# Shaping a minibinder against a DUF3168 domain-containing protein

The target is a DUF3168 domain-containing protein: MQDVYDYYFRLSKKSGYNTYDYLPPQSEKVKYPFVYIGNLEEIPSQTKTNLTGSVVLNIDCWGTPKQRLIISEMVERFFYASIGRVNTENYHFYGNAQQQSKRMQLDTSVPNSTLMRGMVTIELQIL

The starting binder is: NEVDELQDALFDFLTTLFRAYAESEDGDDEELEAELEAIHDEVVDIMAELRAIADAEYHRHHHQ

Predicted starting complex, target first:
Amino acid sequence: MQDVYDYYFRLSKKSGYNTYDYLPPQSEKVKYPFVYIGNLEEIPSQTKTNLTGSVVLNIDCWGTPKQRLIISEMVERFFYASIGRVNTENYHFYGNAQQQSKRMQLDTSVPNSTLMRGMVTIELQIL
Amino acid sequence: NEVDELQDALFDFLTTLFRAYAESEDGDDEELEAELEAIHDEVVDIMAELRAIADAEYHRHHHQ
């Protein structure tokens, strides 16, 4: 379901965000903040009358701790862009508010660095 | 649709505001940052209300 990936990648670029389709390695001098559009998963239908299922996409927003507000805004933009109707060239989707999730946390896995990480998990029902 | 257009405009406003703050020499102003966070939270509250209305409309039409 590449349409969902492309939809959010284009949204991120249109919003003016520095956007990656791979997670840049720590040795690469990346400009903060940036967005990583993660892997897509398909979940089969849970009912006998709906055979289309759903799609799950994970999005990470990375920045410095001083960029907390812009990371929070980026998280909210993707979160609210996943609620309601999402239409692509080949498919129509619907996102229930109760199925989307967002989280912000500090990440200390990089030596001598603390990063702000915003995470959005998007689930869209295929219509 | 009109909700998507309003949502885009509100987030574009926040993006512009927060980039201006991050690029300013006043980027360590704790009082200004608290005011900006309050604005962010108000915009998010508006978004939550708009999306609740859209979700209710969808369920009325589709009996979900």
């Amino acid at each position: 379901m590449q349409d969902v990936y492309d939809y959010y990648f284009r949204l991120s670029k249109k919003s003016g965000y520095n956007t990656y389709d791979y997670l840049p390695p720590q040795s690469e001098k990346v400009k903060y903040p940036f967005v990583y559009i993660g892997n897509l998963e398909e979940i089969p239908s849970q009912t006998k009358t709906n055979l289309t299922g759903s799609v799950v996409l994970n999005i990470d927003c990375w920045g410095t701790p001083k960029q907390r507000l812009i990371i929070s805004e980026m998280v909210e933009r993707f979160f609210y862009a996943s609620i309601g109707r999402v239409n692509t060239e080949n498919y129509h989707f619907y996102g229930n508010a109760q199925q989307q999730s967002k989280r912000m946390q500090l990440d200390t896995s990089v030596p001598n660095s603390t990063l702000m990480r915003g995470m959005v998990t998007i689930e869209l029902q295929i219509l | 649709n009109e909700v998507d257009e309003l949502q885009d405009a509100l987030f574009d406003f926040l993006t512009t505001l927060f980039r201006a703050y991050a690029e300013s020499e006043d980027g360590d102003d704790e009082e200004l940052e608290a005011e900006l966070e309050a604005i962010h939270d108000e915009v998010v509250d508006i978004m939550a209300e708009l999306r609740a209305i859209a979700d209710a409309e969808y369920h009325r039409h589709h009996h979900q």

Every structure and every effect on binding here is a computational prediction, not a measurement.

## The binder's two helices against the target's helix

Should the binder swaps V44Y and M47L be considered a downgrade from the starting design?

Yes, a large predicted downgrade. Both positions lie on the binder's second helix and originally rest against target Y80, with V44 also meeting target E76. The variant has no reliably modelled placement. Tyrosine may be too bulky at 44, but this step cannot separate the swaps. The starting design remains the parent, the best design so far, on which the next step builds.

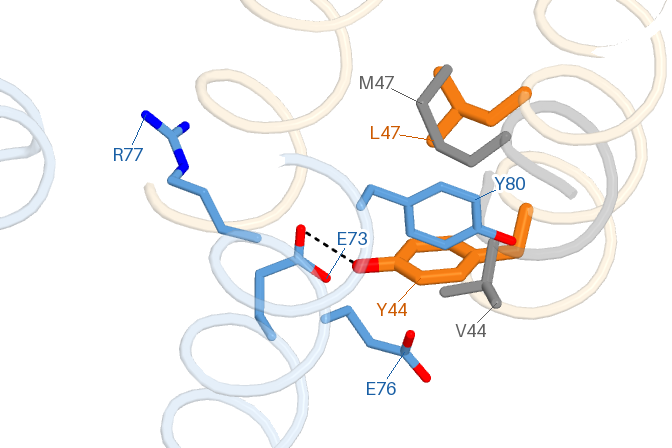
V44Y and M47L beside target E73, E76, R77 and Y80, with old side chains gray, new ones orange and target residues blue. In every panel, a dashed line is a polar contact in that particular model; some don't hold up in repeat predictions, and the text doesn't count them.

I only have budget for variants predicted to improve binding. Does F18W with E37R qualify?

It doesn't; predicted binding drops sharply. In the parent, F18 on the first helix nestles against target L69, I70 and E73, while E37 on the second forms a salt bridge with target R68. No dependable complex emerges for the variant. Arginine at 37 would put two positive charges together, a plausible cost.

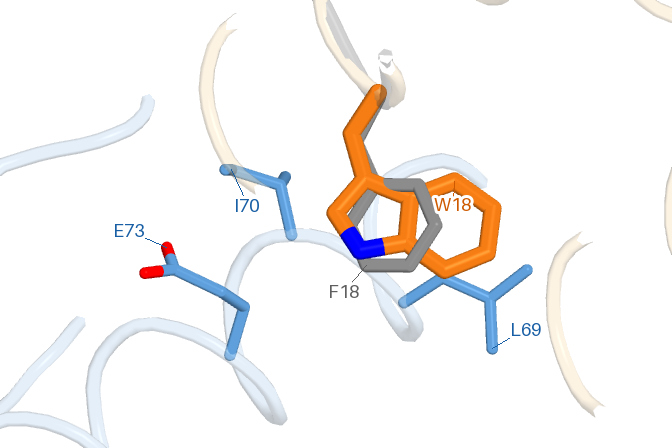
The F18W swap near target L69, I70 and E73.

Would F18W alone outcompete the parent for the target?

No, it is predicted to lose. Binder W18 keeps target L69 and I70 but gives up E73, suggesting that the smaller phenylalanine ring fits better. The loss is milder than in the previous step, so E37R probably did harm of its own.

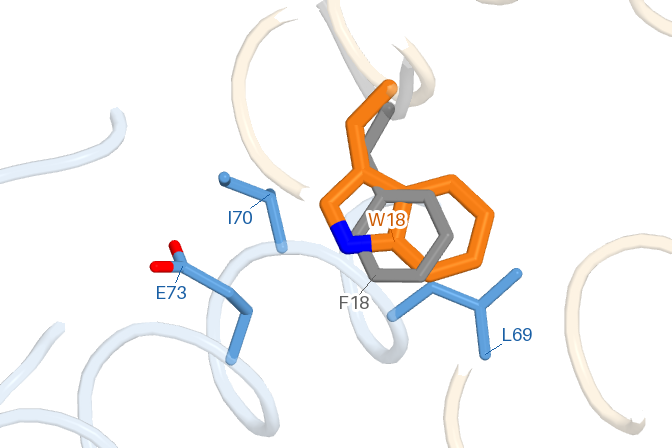
F18W alongside target L69, I70 and E73.

Is the combination of T15D, R19P and H40R a downgrade?

Yes, a steep computed one, with no trustworthy placement. All three original residues make hydrogen bonds: T15 to target E73 and R77, R19 to the backbone of target G16, and H40 to target S72. Proline, which lacks the backbone hydrogen a helix relies on, may also distort the first helix.

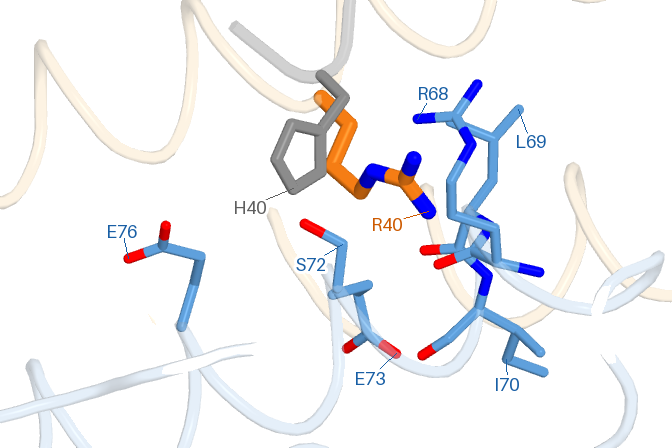
H40R overlaid on the parent's pose, near target R68, S72, E73 and E76.

Does E25V with H40R earn a place in a budget reserved for predicted gains?

It does; modelled binding goes up, and this variant becomes the parent. On the second helix, R40 keeps histidine's hydrogen bond and packing with target S72, but leaves target E73 and sits near the like-charged target R68. Binder position 25, in a loop, makes no lasting contact before or after. The contacts do not explain the gain, and neither swap can claim it alone.

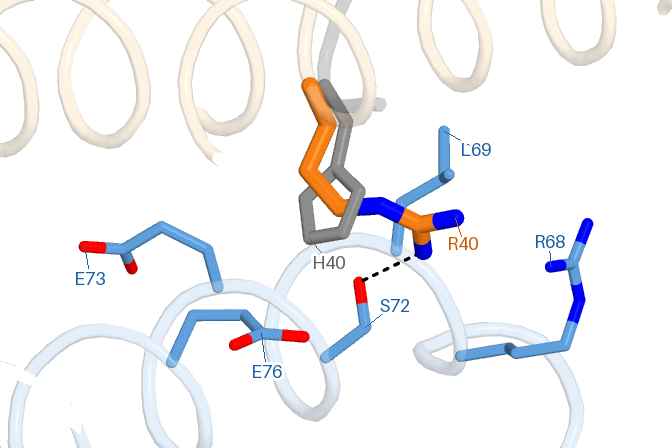
H40R among target R68, L69, S72, E73 and E76.

## The binder's aromatic residues and salt bridges

Would a variant carrying F11D and D12Y outcompete this parent?

No, it is expected to lose badly, and its position on the target is uncertain. On the first helix, F11 lies across target E76, R77 and Y80, and D12 pairs with the charge of target R77. Removing both a broad packing surface and that salt bridge probably costs the helix its anchor.

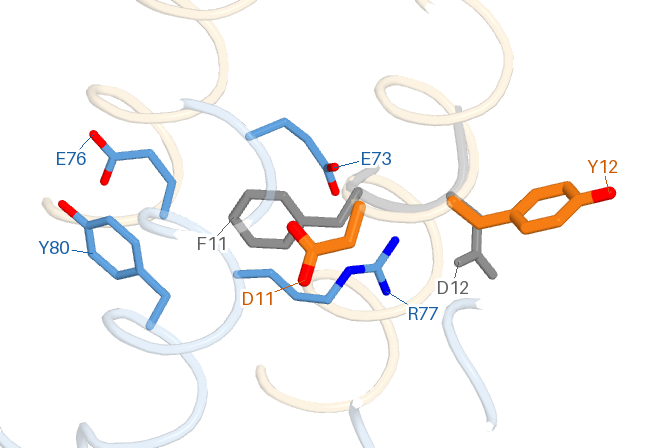
F11D and D12Y overlaid on the parent's pose, with target E73, E76, R77 and Y80.

Should Y21L count as a downgrade?

Yes, a large one in the prediction. Y21, on the first helix, only grazes target L69, and leucine there holds no contact. The binder shifts: its R19 gains a salt bridge to target E73 and its A22 reaches target L69, but its Q7 stops packing against target Y80 and its L14 leaves target E73. The tyrosine may help set how the whole binder sits.

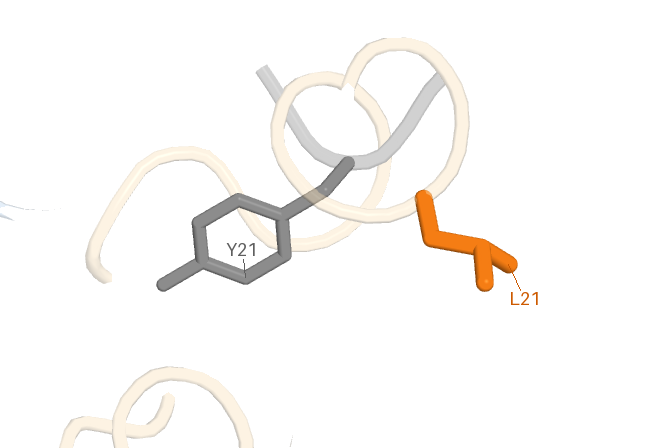
Y21L, with the parent binder superimposed on the new pose.

If I can pay only for better predicted binding, do D8Y, E33I and Y58I together qualify?

They don't; computed binding falls steeply, leaving no convincing complex. In the parent, D8 on the first helix and E33 on the second form salt bridges with target K14 and R68, respectively, while Y58 leans on target Y94. Uncharged replacements cannot keep those bridges, which may account for part of the loss.

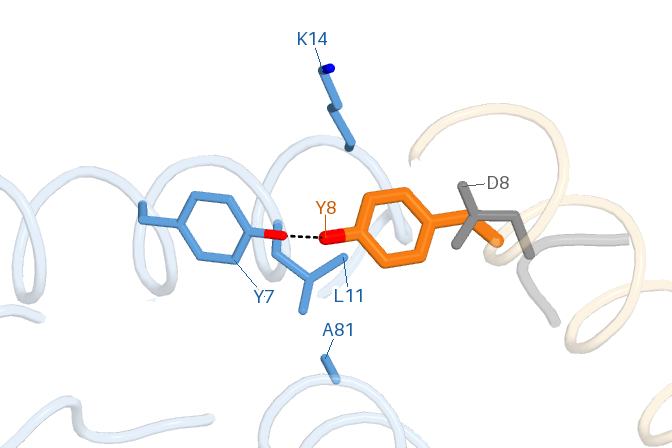
D8Y near target Y7, L11, K14 and A81.

## Around target Y80 and E73

Would Q7R, M47L and Y58F together outcompete the parent?

Yes, the prediction is that they would, and all three carry forward. Binder R7 still lies against target Y80, though it loses glutamine's hydrogen bond and approaches the positive target K14. Binder L47 keeps the packing on target Y80 and adds a backbone hydrogen bond to it, while F58 moves from target Y94 to R85.

Elsewhere, binder R51 gains a hydrogen bond to the backbone of target Y80, binder V44 and A48 lose touch with that residue, and binder D55 lets go of target Y94. A better fit around target Y80 may be responsible, but no single swap is isolated.

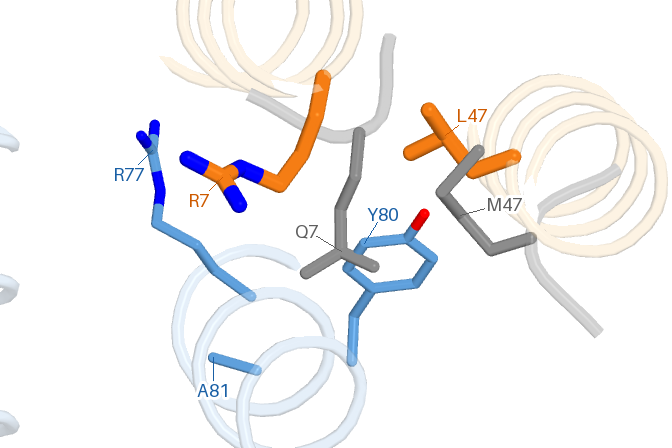
Q7R and M47L beside target R77, Y80 and A81.

Is T15D by itself a downgrade from this parent?

No, a predicted upgrade, and it becomes the new parent. On the first helix, threonine's hydrogen bonds to target E73 and R77 give way to an aspartate close to the negative E73. That looks unfavorable, so the contacts leave the gain unexplained. With T15D and H40R now both in improved designs, R19P becomes the likeliest culprit in the earlier step that combined them.

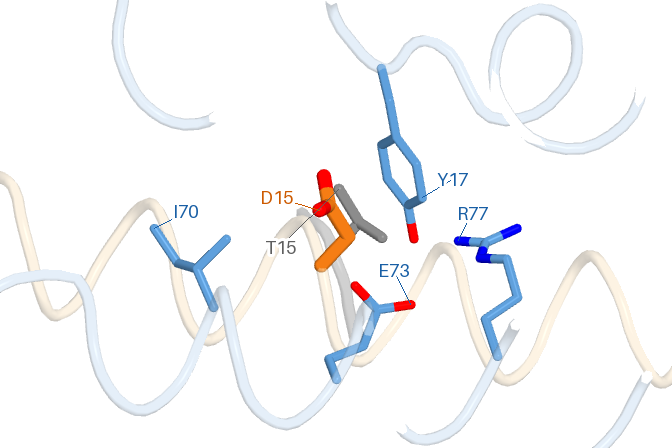
T15D with target Y17, I70, E73 and R77.

## Around target R68, L69 and I70

Does a variant with F18V, R19Q and L36Y fit a budget limited to predicted improvements?

It doesn't; expected binding is much weaker, and the variant cannot be placed with confidence. The parent covers a hydrophobic patch, with F18 on target L69 and I70, R19 on target P33 and I70, and L36 reaching target L69 from the second helix. Shrinking two side chains and enlarging the third plausibly spoils that fit.

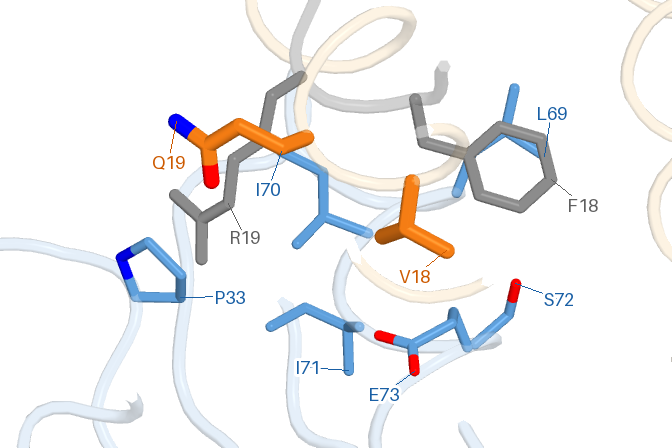
F18V and R19Q overlaid on the parent's pose, near target P33, L69, I70 and E73.

Would E37V with L47V beat the parent to the target?

No, it is predicted to lose heavily, with no settled binding mode. On the second helix, valine at 37 cannot form the salt bridge to target R68, and at 47 it may be too short to reach target Y80. Valine also favors helices less than either residue it replaces.

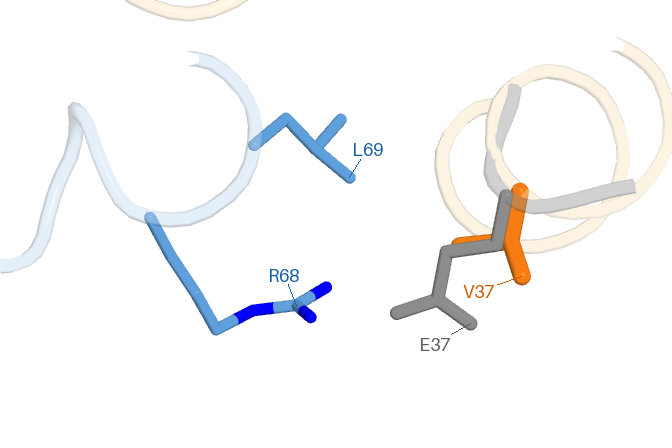
E37V overlaid on the parent's pose, beside target R68 and L69.

## The target surface from S72 to I83

Should R19P, R51S and H61E together be considered a downgrade?

Yes, a severe predicted downgrade, without a reliable structure of the complex. Binder R51, on the second helix, packs against target Y80 and I83 and hydrogen-bonds to both backbones, a reach serine lacks. Proline again threatens the first helix, where R19 meets target P33 and I70. Binder H61 has no regular contact to lose.

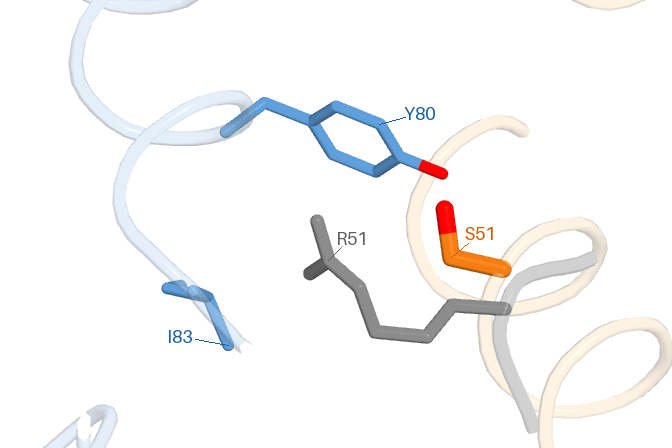
R51S overlaid on the parent's pose, with target Y80 and I83.

On the same budget, does the combination of A22M, V44Y and R51S qualify?

It doesn't; modelled binding goes far down. Binder M22 settles against target I70, and Y44 spreads over target E73, E76 and Y80 and adds hydrogen bonds, but S51 only brushes target I83. The binder shifts, pulling its F11 off target E73 and E76 and breaking the salt bridge between its D12 and target R77. The new contacts apparently cannot repay those lost.

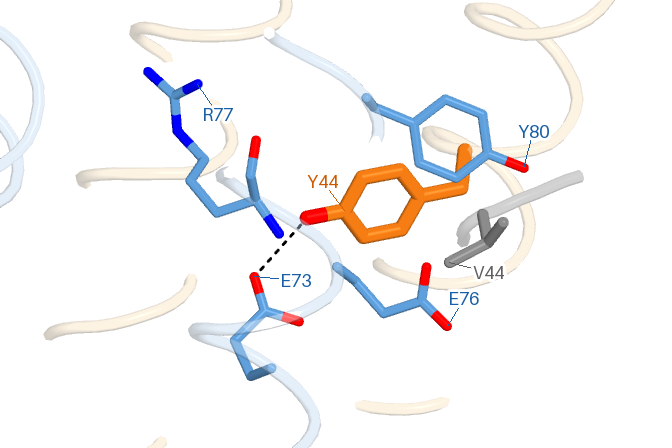
V44Y among target E73, E76, R77 and Y80.

Would V44Y with H61E outcompete the parent?

No, it is expected to lose by a wide margin. Binder Y44 meets target E76 as valine does, and position 61 still has no stable contact. Binder D15 picks up target Y17 and I70, but binder R40 loses its hold on target S72. Tyrosine may crowd this neighbor one helical turn away. Although never tried alone, V44Y fares poorly in every combination.

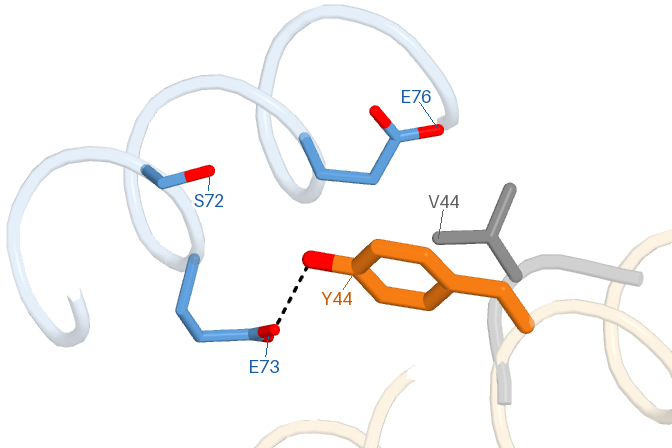
V44Y beside target S72, E73 and E76.

Is a variant with F11Y, G27E and R40T a downgrade?

Yes, a large computed downgrade with no credible placement, so the parent stays. Binder F11 sits among target E73, E76, R77 and Y80, where an added hydroxyl may not fit, and threonine at 40 may fall short of target S72. Binder G27 makes no consistent contact, though its loop may need glycine's flexibility. Any of the three could contribute.

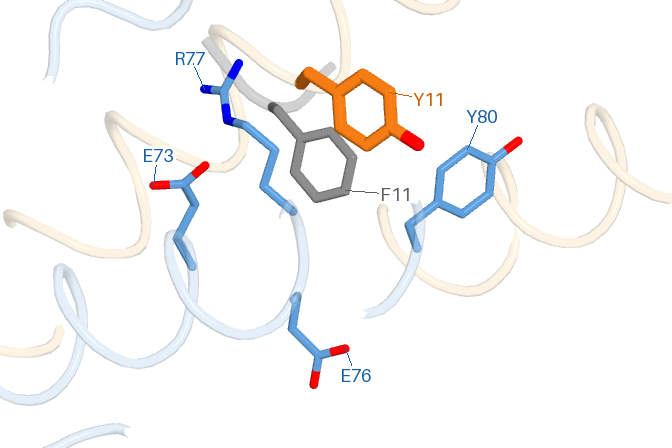
F11Y overlaid on the parent's pose, with target E73, E76, R77 and Y80.

## The whole interface

The best design carries Q7R, T15D, E25V, H40R, M47L and Y58F, and is predicted to bind far better than the start: NEVDELRDALFDFLDTLFRAYAESVDGDDEELEAELEAIRDEVVDILAELRAIADAEFHRHHHQ

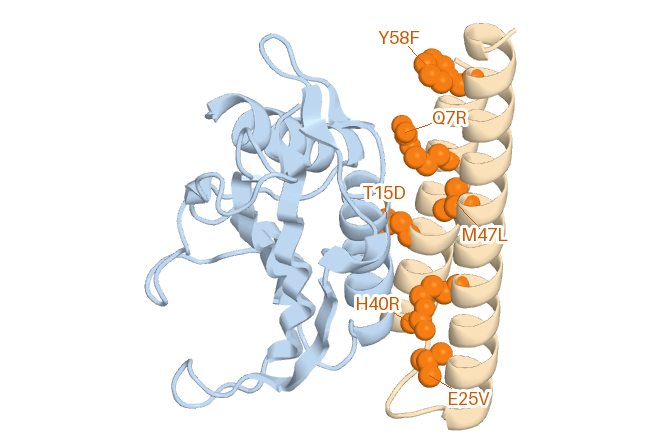
The final complex, with the target pale blue, the binder pale orange and side chains that differ from the start as orange spheres.

What does this target want from a binder?

On the binder's first helix, the predictions favor aromatic rings: F11 against target R77 and Y80, F18 on target L69 and I70, and Y21 at the edge of that patch. Single swaps support the last two directly. They also favor keeping acids opposite the target's arginines, with binder D12 facing R77 and binder E33 and E37 facing R68. Aspartate is preferred to threonine at binder position 15, for reasons the contacts do not reveal.

On the second helix, the favored design has a long polar R40 at target S72, a small V44 at target E76, a hydrophobic L47 on target Y80, and R51 reaching the backbone of target Y80 and I83. Binder R7 on target Y80 and binder F58 on target R85 complete that end. The evidence for all of these comes from combined swaps.

The predictions argue against tryptophan at binder position 18 and leucine at 21. Less directly, they disfavor proline in the first helix, tyrosine at 44, replacing F11, shortening R40 or R51, and removing the acids that form salt bridges.